# Tuning a minibinder against a DUF3301 domain-containing protein

We start with a helical minibinder of 93 residues that has no settled position on its target, a DUF3301 domain-containing protein. Every structure and outcome we will discuss is a computational prediction, and none comes from an assay.

Here is the target: MTLGTLFWLFVAGFAIWYWWRAKAIKDSVLQAAKRYCKSMDVMLLDDAVFLRGLWFKRDDQGRLRVWRRFLFDFTSTGEERYTGRIIMLGQRIQHMELEPHRLP

And here is the starting binder: SEEIEYLTIATLLLKFLLFLTKDQIGDNREEMLDVIEEIAELEKEGKPKNIEIIKEAKEDLASYEKKDAALEAMAKITEEMIAYNEEEIKKLQ

This is the structural model for those sequences.
């Protein structure tokens, strides 16, 4: 087995690891969104969240972390579609909010 | 020798895998803390509707704990493989 082959196996392994990590973050955010919508008496639409912003920001300890903004759609009455958002810094959820919506 | 070179490269790759595994353990535990804090807030609030939400959050927490155990097992195996390779290199020197 050549050194070039070992290098390309390493690159492929890192790419797969990176993809799994991104998927894991999205899944955790989706579960948090489901629970948040339930606690606010609204329904999460499409059972999905979408990454719409990516940046770098410092946490409370001054460490540089990846900042992520996720959007989701929800309804309060079943007749209207609204947008909520979730802000993550690193692996911790910073903020979740719903856009102003009609109460059922 | 050539065999020592291959073992050295394999050991470096295992050390990188160990680093990634330990990084993921840390990430998983941060996510567990978020869920634990959510459960604590819901229990403090004490609303009847929160009982089902808490149950779902505890199921998620159990999934994270299972992942933690799997990652710890992976780290242990990786450490053992590194130790084995380092001993083999020592024998060849």
């Amino acid at each position: 087995m050549t050194l070039g082959t070992l290098f390309w196996l390493f690159v492929a392994g890192f790419a797969i690891w990176y993809w799994w990590r991104a998927k894991a973050i999205k899944d955790s955010v989706l579960q948090a969104a489901k629970r948040y919508c339930k606690s606010m008496d609204v329904m999460l639409l499409d059972d999905a969240v979408f990454l719409r912003g990516l940046w770098f920001k410092r946490d409370d300890q001054g460490r540089l972390r990846v900042w992520r903004r996720f959007l989701f759609d929800f309804t309060s009455t079943g007749e209207e579609r609204y947008t909520g958002r979730i802000i993550m810094l690193g692996q911790r959820i910073q903020h979740m909010e719903l856009e102003p919506h009609r109460l059922p | 020798s050539e065999e020592i070179e291959y073992l050295t490269i394999a050991t470096l790759l295992l050390k990188f895998l160990l680093f990634l595994t330990k990084d993921q353990i840390g990430d998983n535990r941060e996510e567990m803390l978020d869920v634990i804090e959510e459960i604590a807030e819901l229990e403090k609030e004490g609303k009847p509707k929160n009982i089902e939400i808490i149950k779902e959050a505890k199921e998620d927490l159990a999934s994270y704990e299972k992942k933690d155990a799997a990652l710890e097992a992976m780290a242990k195996i990786t450490e053992e493989m590194i130790a084995y390779n380092e001993e083999e290199i020592k024998k060849l020197q």

All mutations are in the binder. Each mutant is built on the best design so far and compared with it.

## 1. Glu38Gln and Asp60Trp

We begin with Glu38Gln in the binder's first helix and Asp60Trp in its second. Without a reliable starting pose, we cannot say what either acid touches. The mutant ranks worse. It trades two negative charges for an amide and a bulky ring, but it has no clear placement either, so contacts offer no explanation.

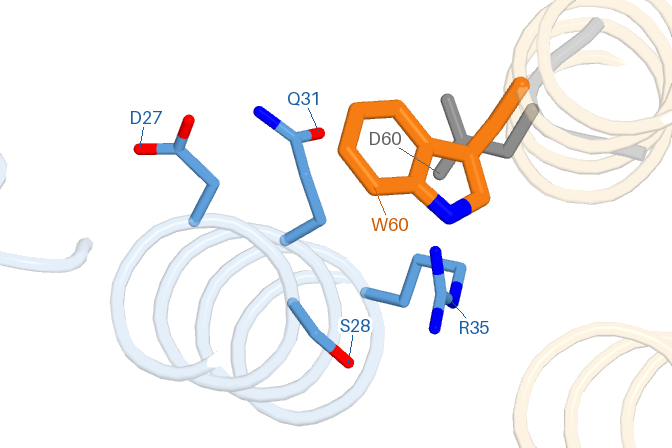
Asp60Trp is shown near target Asp27, Ser28, Gln31 and Arg35, with the old side chain gray, the new one orange and target residues blue. These views use one predicted model apiece and draw its polar contacts as dashes; the text counts only contacts that most of the models share.

## 2. Tyr6Ile and Asp60Tyr

Next, Tyr6Ile takes an aromatic ring off the first helix, while Asp60Tyr puts one on the second. Neither original residue has a known partner. This pair comes out behind in the prediction, and the binder's position remains uncertain.

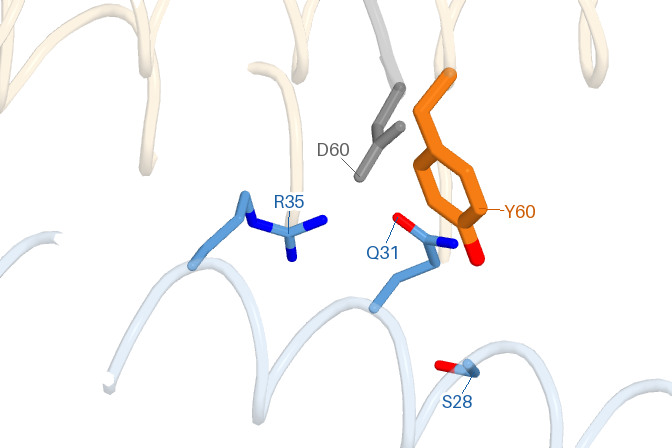
Asp60Tyr appears with target Ser28, Gln31 and Arg35.

## 3. Phe16Tyr and Lys49Leu

Phe16Tyr adds a hydroxyl to a ring in the first helix, and Lys49Leu removes a positive charge from the second. Again we have no starting contacts to guide us. The modelled interaction gets weaker, with no trustworthy structure to tell us why.

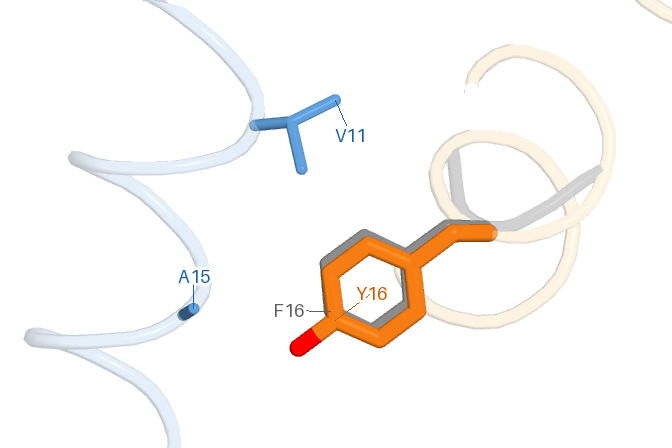
Phe16Tyr is drawn with target Val11 and Ala15, with the old binder laid onto the new pose.

## 4. Asp23Leu and Glu52Pro

Now Asp23Leu and Glu52Pro replace one acid in each of those helices, neither with contacts we can assign. The combination is computed to be unfavorable, so we keep the starting design. Proline lacks the backbone NH that helical hydrogen bonding needs, which may contribute, but the pose is too uncertain to say more.

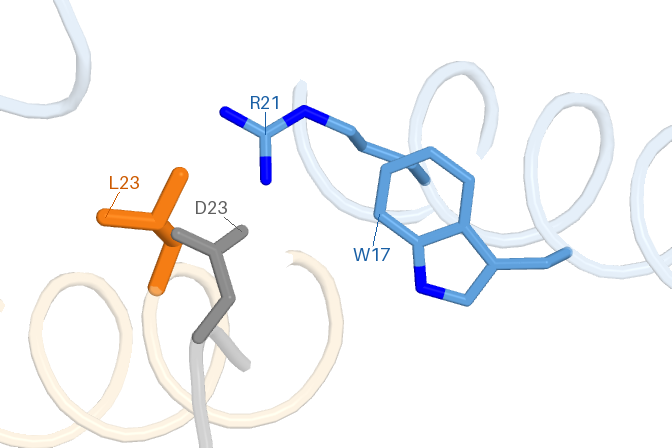
Asp23Leu is shown beside target Trp17 and Arg21.

## 5. Ile9Gln and Glu31Phe

Within the first helix, Ile9Gln makes a hydrophobic position polar, and Glu31Phe makes a charged one aromatic. Neither old side chain has a defined place on the target. This mutant ranks far better, and we carry both mutations forward.

We now have a pose to read. Binder Gln9 rests against target Met1 and hydrogen-bonds to its backbone. Binder Phe31 lies across target Ala24, Ile25, Ser28 and Gln91. That uncharged, partly hydrophobic patch plausibly suits a ring better than a carboxylate, which is costly to pull out of water. Since the mutations arrive together, they share the credit.

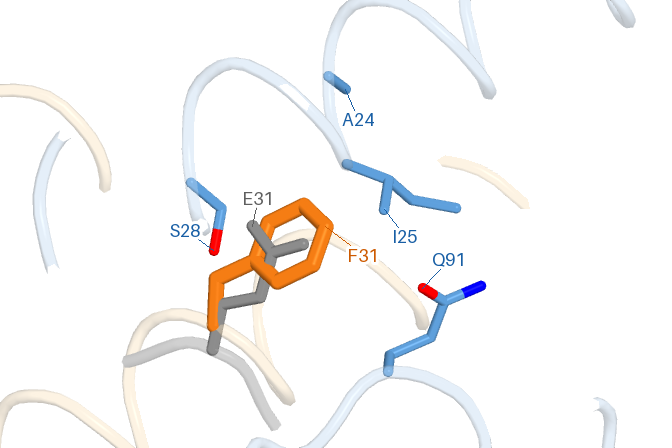
Glu31Phe appears with target Ala24, Ile25, Ser28 and Gln91.

## 6. Asp27Gly and Glu38Tyr

Consider Asp27Gly with Glu38Tyr. In the best design so far, binder Asp27 forms a salt bridge with target Arg21 and a hydrogen bond with target Gln91, while binder Glu38 pairs with target Arg35. The change is predicted to weaken binding greatly, and the pose becomes unreliable. Neither replacement can balance an arginine's charge, and glycine may also loosen the helix.

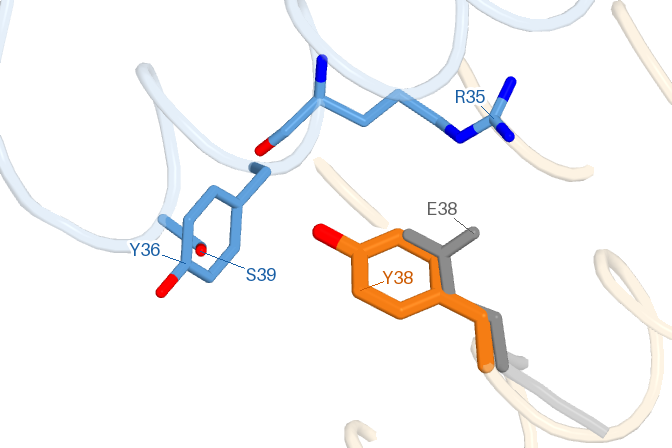
Glu38Tyr is drawn with target Arg35, Tyr36 and Ser39.

## 7. Asp23Ile and Phe31Ser

Asp23Ile replaces an acid that hydrogen-bonds to target Trp17 and pairs with target Arg21. Phe31Ser removes the ring from the patch around target Ile25. The mutant ranks about the same and is not kept.

Binder Ile23 still leans on target Trp17, now joined by binder Gln24, but Ser31 only grazes target Ser28. Elsewhere, links to target Gly13, Gln91 and Arg92 drop away. The contacts do not explain why so much loss costs so little.

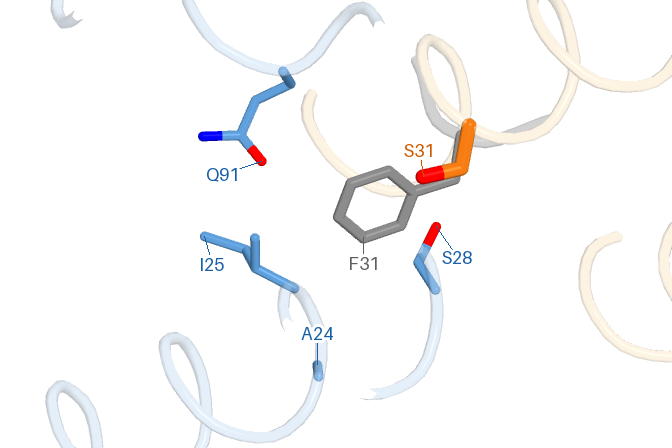
Phe31Ser is shown with target Ala24, Ile25, Ser28 and Gln91.

## 8. Glu37His and Glu38Val

Glu37His and Glu38Val alter neighboring acids that form salt bridges with target Arg92 and Arg35, respectively. Here the modelled interaction gets much weaker, and the binder can no longer be placed with confidence. The likely cost is lost charge pairing, since valine is nonpolar and histidine is mostly neutral.

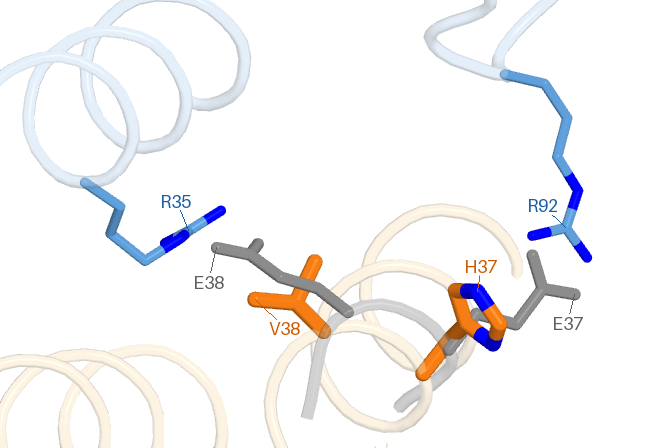
Glu38Val and Glu37His appear with target Arg35 and Arg92.

## 9. Leu33Phe and Val35Ser

Leu33Phe enlarges a side chain that just brushes target Arg92, and Val35Ser shrinks one in similarly light contact with target Arg35. The pair comes out far behind in the prediction, with no dependable pose. Such faint contacts do not account for that. Perhaps the mutations disturb the binder's own packing.

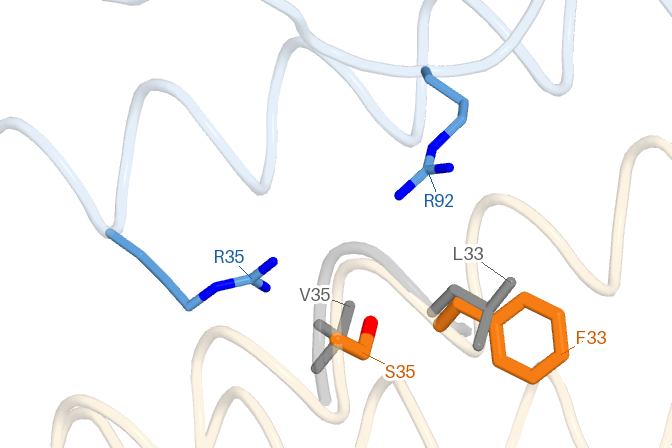
Leu33Phe and Val35Ser are drawn with target Arg35 and Arg92.

## 10. Glu38His and Asp60Tyr

Glu38His and Asp60Tyr replace acids that reach target Arg35 from different helices. Binder Asp60 also rests on target Gln31. This mutant ranks far worse and loses its defined placement. A reasonable inference is that the arginine needs an acidic partner, and here both go at once.

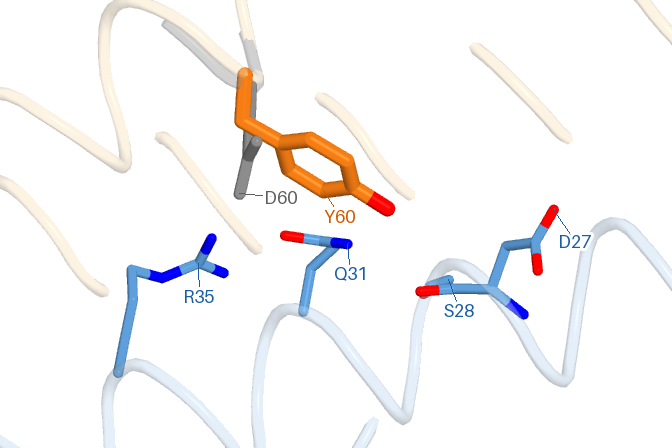
Asp60Tyr is shown with target Asp27, Ser28, Gln31 and Arg35, with the mutant laid onto the earlier design's pose.

## 11. Phe31Leu and Lys67Gln

Phe31Leu puts a smaller hydrophobic group where the ring covers target Ala24, Ile25, Ser28 and Gln91. Lys67Gln changes a second-helix residue that skims target Trp20 and Ala24. Together they are computed to be strongly unfavorable.

Binder Leu31 reaches only target Ser28 and Gln91, and binder Gln67 has no lasting contact. Binder Glu30 gains a salt bridge to target Arg65, but binder Gln9 and Leu12 let go of target Met1 and Phe10. The helix may be sitting differently. Because serine is tolerated at position 31 in mutant 7, we cannot simply blame the smaller size.

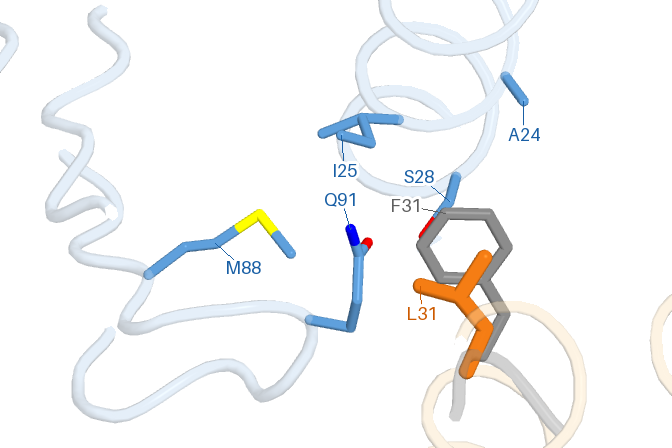
Phe31Leu appears with target Ala24, Ile25, Ser28, Met88 and Gln91.

## 12. Glu30Tyr and Asp60Gln

Glu30Tyr and Asp60Gln neutralize acids that pair with target Arg92 and Arg35, respectively. Predicted binding is essentially unchanged, and the best design so far stands.

Binder Tyr30 keeps the packing against target Gln91 and Arg92. Binder Gln60 stays on target Gln31 and hydrogen-bonds to target Arg35, while the bridge from binder Glu52 to target Lys38 disappears. Each arginine still has an acid, binder Glu37 or Glu38, which may cushion the change.

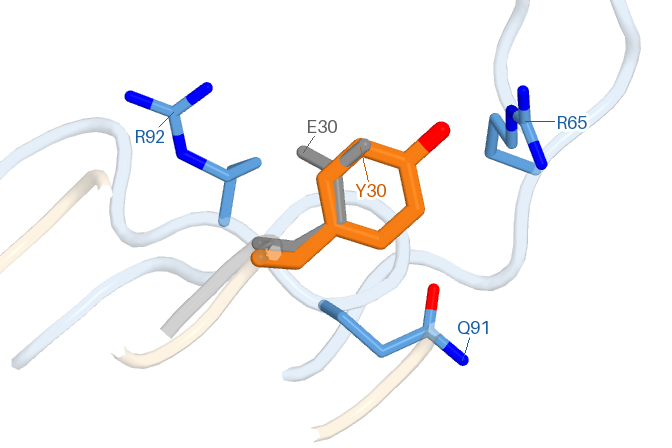
Glu30Tyr is drawn with target Arg65, Gln91 and Arg92.

## 13. Asp23Glu and Asp34Asn

Asp23Glu lengthens the acid that meets target Trp17 and Arg21. Asp34Asn neutralizes one that pairs with target Arg92 and hydrogen-bonds to the backbone of target Ile93. The pair is predicted to strengthen binding, and both mutations join the best design so far.

Binder Asn34 hydrogen-bonds to the backbones of target Gln91 and Ile93, and also to target Arg92. An amide can both donate and accept hydrogen bonds, which probably suits this exposed stretch of backbone. Binder Glu23 keeps only the packing on target Trp17, and binder Glu52 loses its bridge to target Lys38. Neither mutation is tested alone, so the gain belongs to the pair.

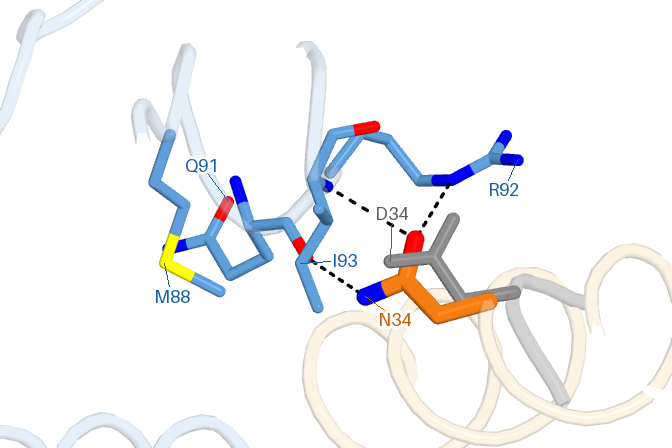
Asp34Asn is shown with target Met88, Gln91, Arg92 and Ile93.

## 14. Leu13Phe and Ile53Leu

Leu13Phe and Ile53Leu are both hydrophobic swaps. The old leucine sits against target Leu6, Leu9 and Phe10, and the old isoleucine against target Arg35, Lys38 and Ser39. The mutant comes out roughly level in the prediction, so we leave it aside.

The new side chains give up target Leu6 and Arg35, and binder Glu56 stops packing against target Lys38. New hydrogen bonds may compensate, from binder Lys49 to the backbone of target Lys38 and from binder Tyr64 to target Gln31.

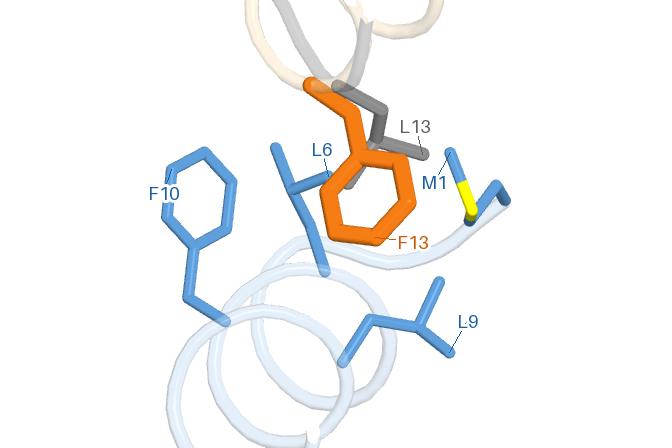
Leu13Phe appears with target Met1, Leu6, Leu9 and Phe10.

## 15. Phe31Asp and Glu45Lys

Phe31Asp replaces the ring on the patch around target Ile25 with a short acid. Glu45Lys reverses a charge that has no consistent target partner. The result ranks far worse.

Binder Asp31 hydrogen-bonds to target Gln91, but the packing is gone, and binder Asp27 loses its own hydrogen bond to that glutamine. Negative charge probably suits this patch poorly, as the starting glutamate also suggests. Binder Lys45 finds no stable partner on the target, though it could act indirectly.

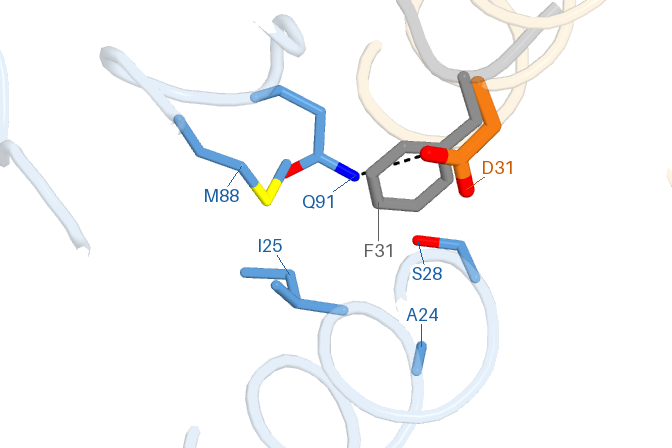
Phe31Asp is drawn with target Ala24, Ile25, Ser28, Met88 and Gln91.

## 16. Phe16Ile and Glu30His

Phe16Ile changes a ring lying over target Phe10, Gly13 and Phe14, and Glu30His changes an acid paired with target Arg92. The modelled interaction gets weaker.

Binder His30 still touches target Gln91 and Arg92, without the salt bridge. Binder Ile16 makes no persistent contact, and binder Gln9 and Leu13 lose target Met1 and Leu6. Glycine leaves a hollow on a helix surface, and a ring may fill it better than isoleucine can, although histidine could share the cost.

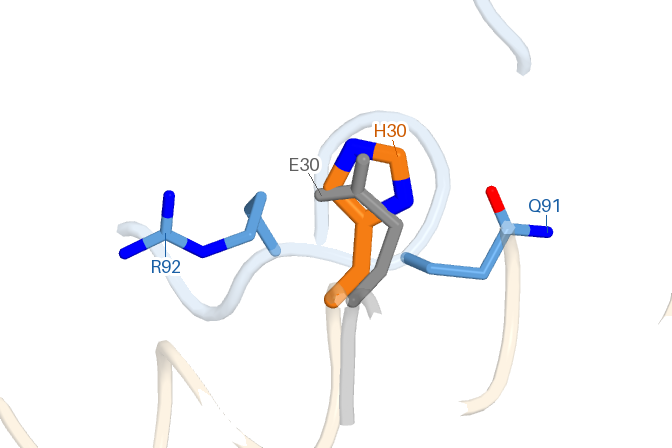
Glu30His is shown beside target Gln91 and Arg92.

## 17. Asn34Val and Glu38Trp

Asn34Val replaces the amide bonded to target Gln91, Arg92 and Ile93, while Glu38Trp replaces an acid paired with target Arg35. These mutations are predicted to weaken binding sharply, and no convincing pose remains. Valine's side chain cannot hydrogen-bond and tryptophan has no charge, so two polar anchors are probably lost together.

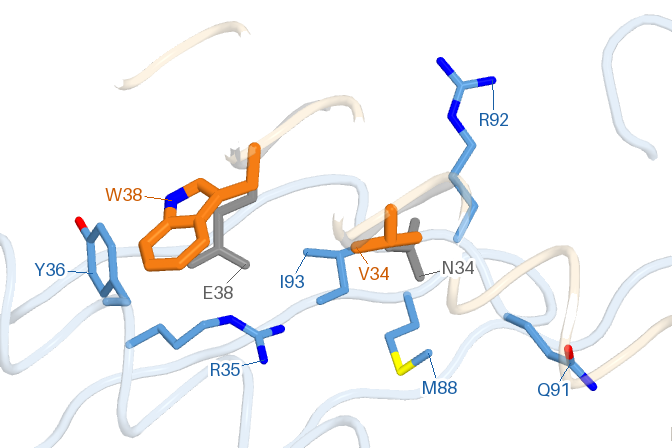
Asn34Val and Glu38Trp appear with target Arg35, Tyr36, Met88, Gln91, Arg92 and Ile93.

## 18. Leu20Pro and Asp60Gln

Leu20Pro alters a first-helix residue resting on target Trp17, and Asp60Gln alters the acid that meets target Gln31 and Arg35. This mutant comes out behind in the prediction.

Both new residues keep those neighbors, with a hydrogen bond replacing the salt bridge. Farther away, binder Gln9 and Leu13 lose target Met1 and Leu6. Since Asp60Gln is tolerated in mutant 12, a helix distorted by proline is the likelier explanation.

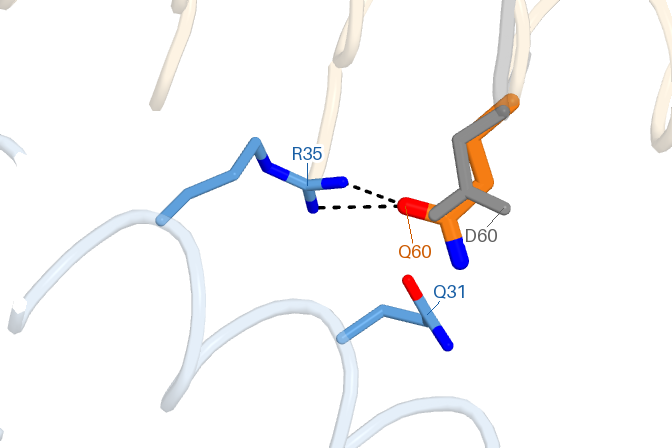
Asp60Gln is drawn with target Gln31 and Arg35.

## The resulting design and what this target wants

The best design overall is mutant 13, which ranks far better than the start and carries Ile9Gln, Asp23Glu, Glu31Phe and Asp34Asn.

Here is its sequence: SEEIEYLTQATLLLKFLLFLTKEQIGDNREFMLNVIEEIAELEKEGKPKNIEIIKEAKEDLASYEKKDAALEAMAKITEEMIAYNEEEIKKLQ

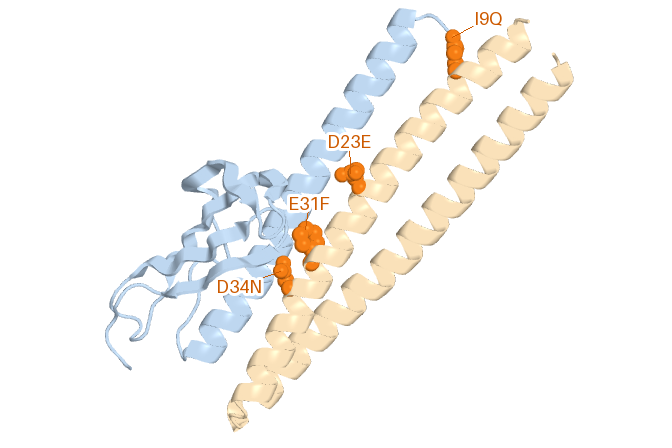
The whole final complex shows the target in pale blue and the binder in pale orange, with side chains that differ from the start as orange spheres.

So what do the predictions favor? They favor a long, unbroken helix whose chemistry follows the target's surface. At one end, binder Gln9 bonds to the backbone of target Met1. Binder Leu13, Phe16 and Leu20 then cover the hydrophobic stretch from target Leu6 to Trp17, apparently best with a ring at position 16. Binder Phe31 covers the patch around target Ile25, although serine is tolerated there in one pairing, and an amide at binder position 34 suits the backbone of target Gln91 and Ile93.

Around the target's arginines, the predictions favor acids: binder Asp27 for target Arg21, binder Glu30 and Glu37 for target Arg92, and binder Glu38 and Asp60 for target Arg35. Positions 30 and 60 can accept some neutral replacements, whereas every mutant that replaces Glu38 ranks worse, though always alongside another mutation. From the second helix, binder Lys49 and Glu56 add charge pairs with target Asp41 and Lys38, and binder Ile53 adds packing.

Finally, with the caution that all these mutations come in pairs, the predictions favor avoiding an acid at binder position 31, a large aromatic at 60, proline or glycine within the helices, and any change that leaves target Arg35 without its glutamate partner.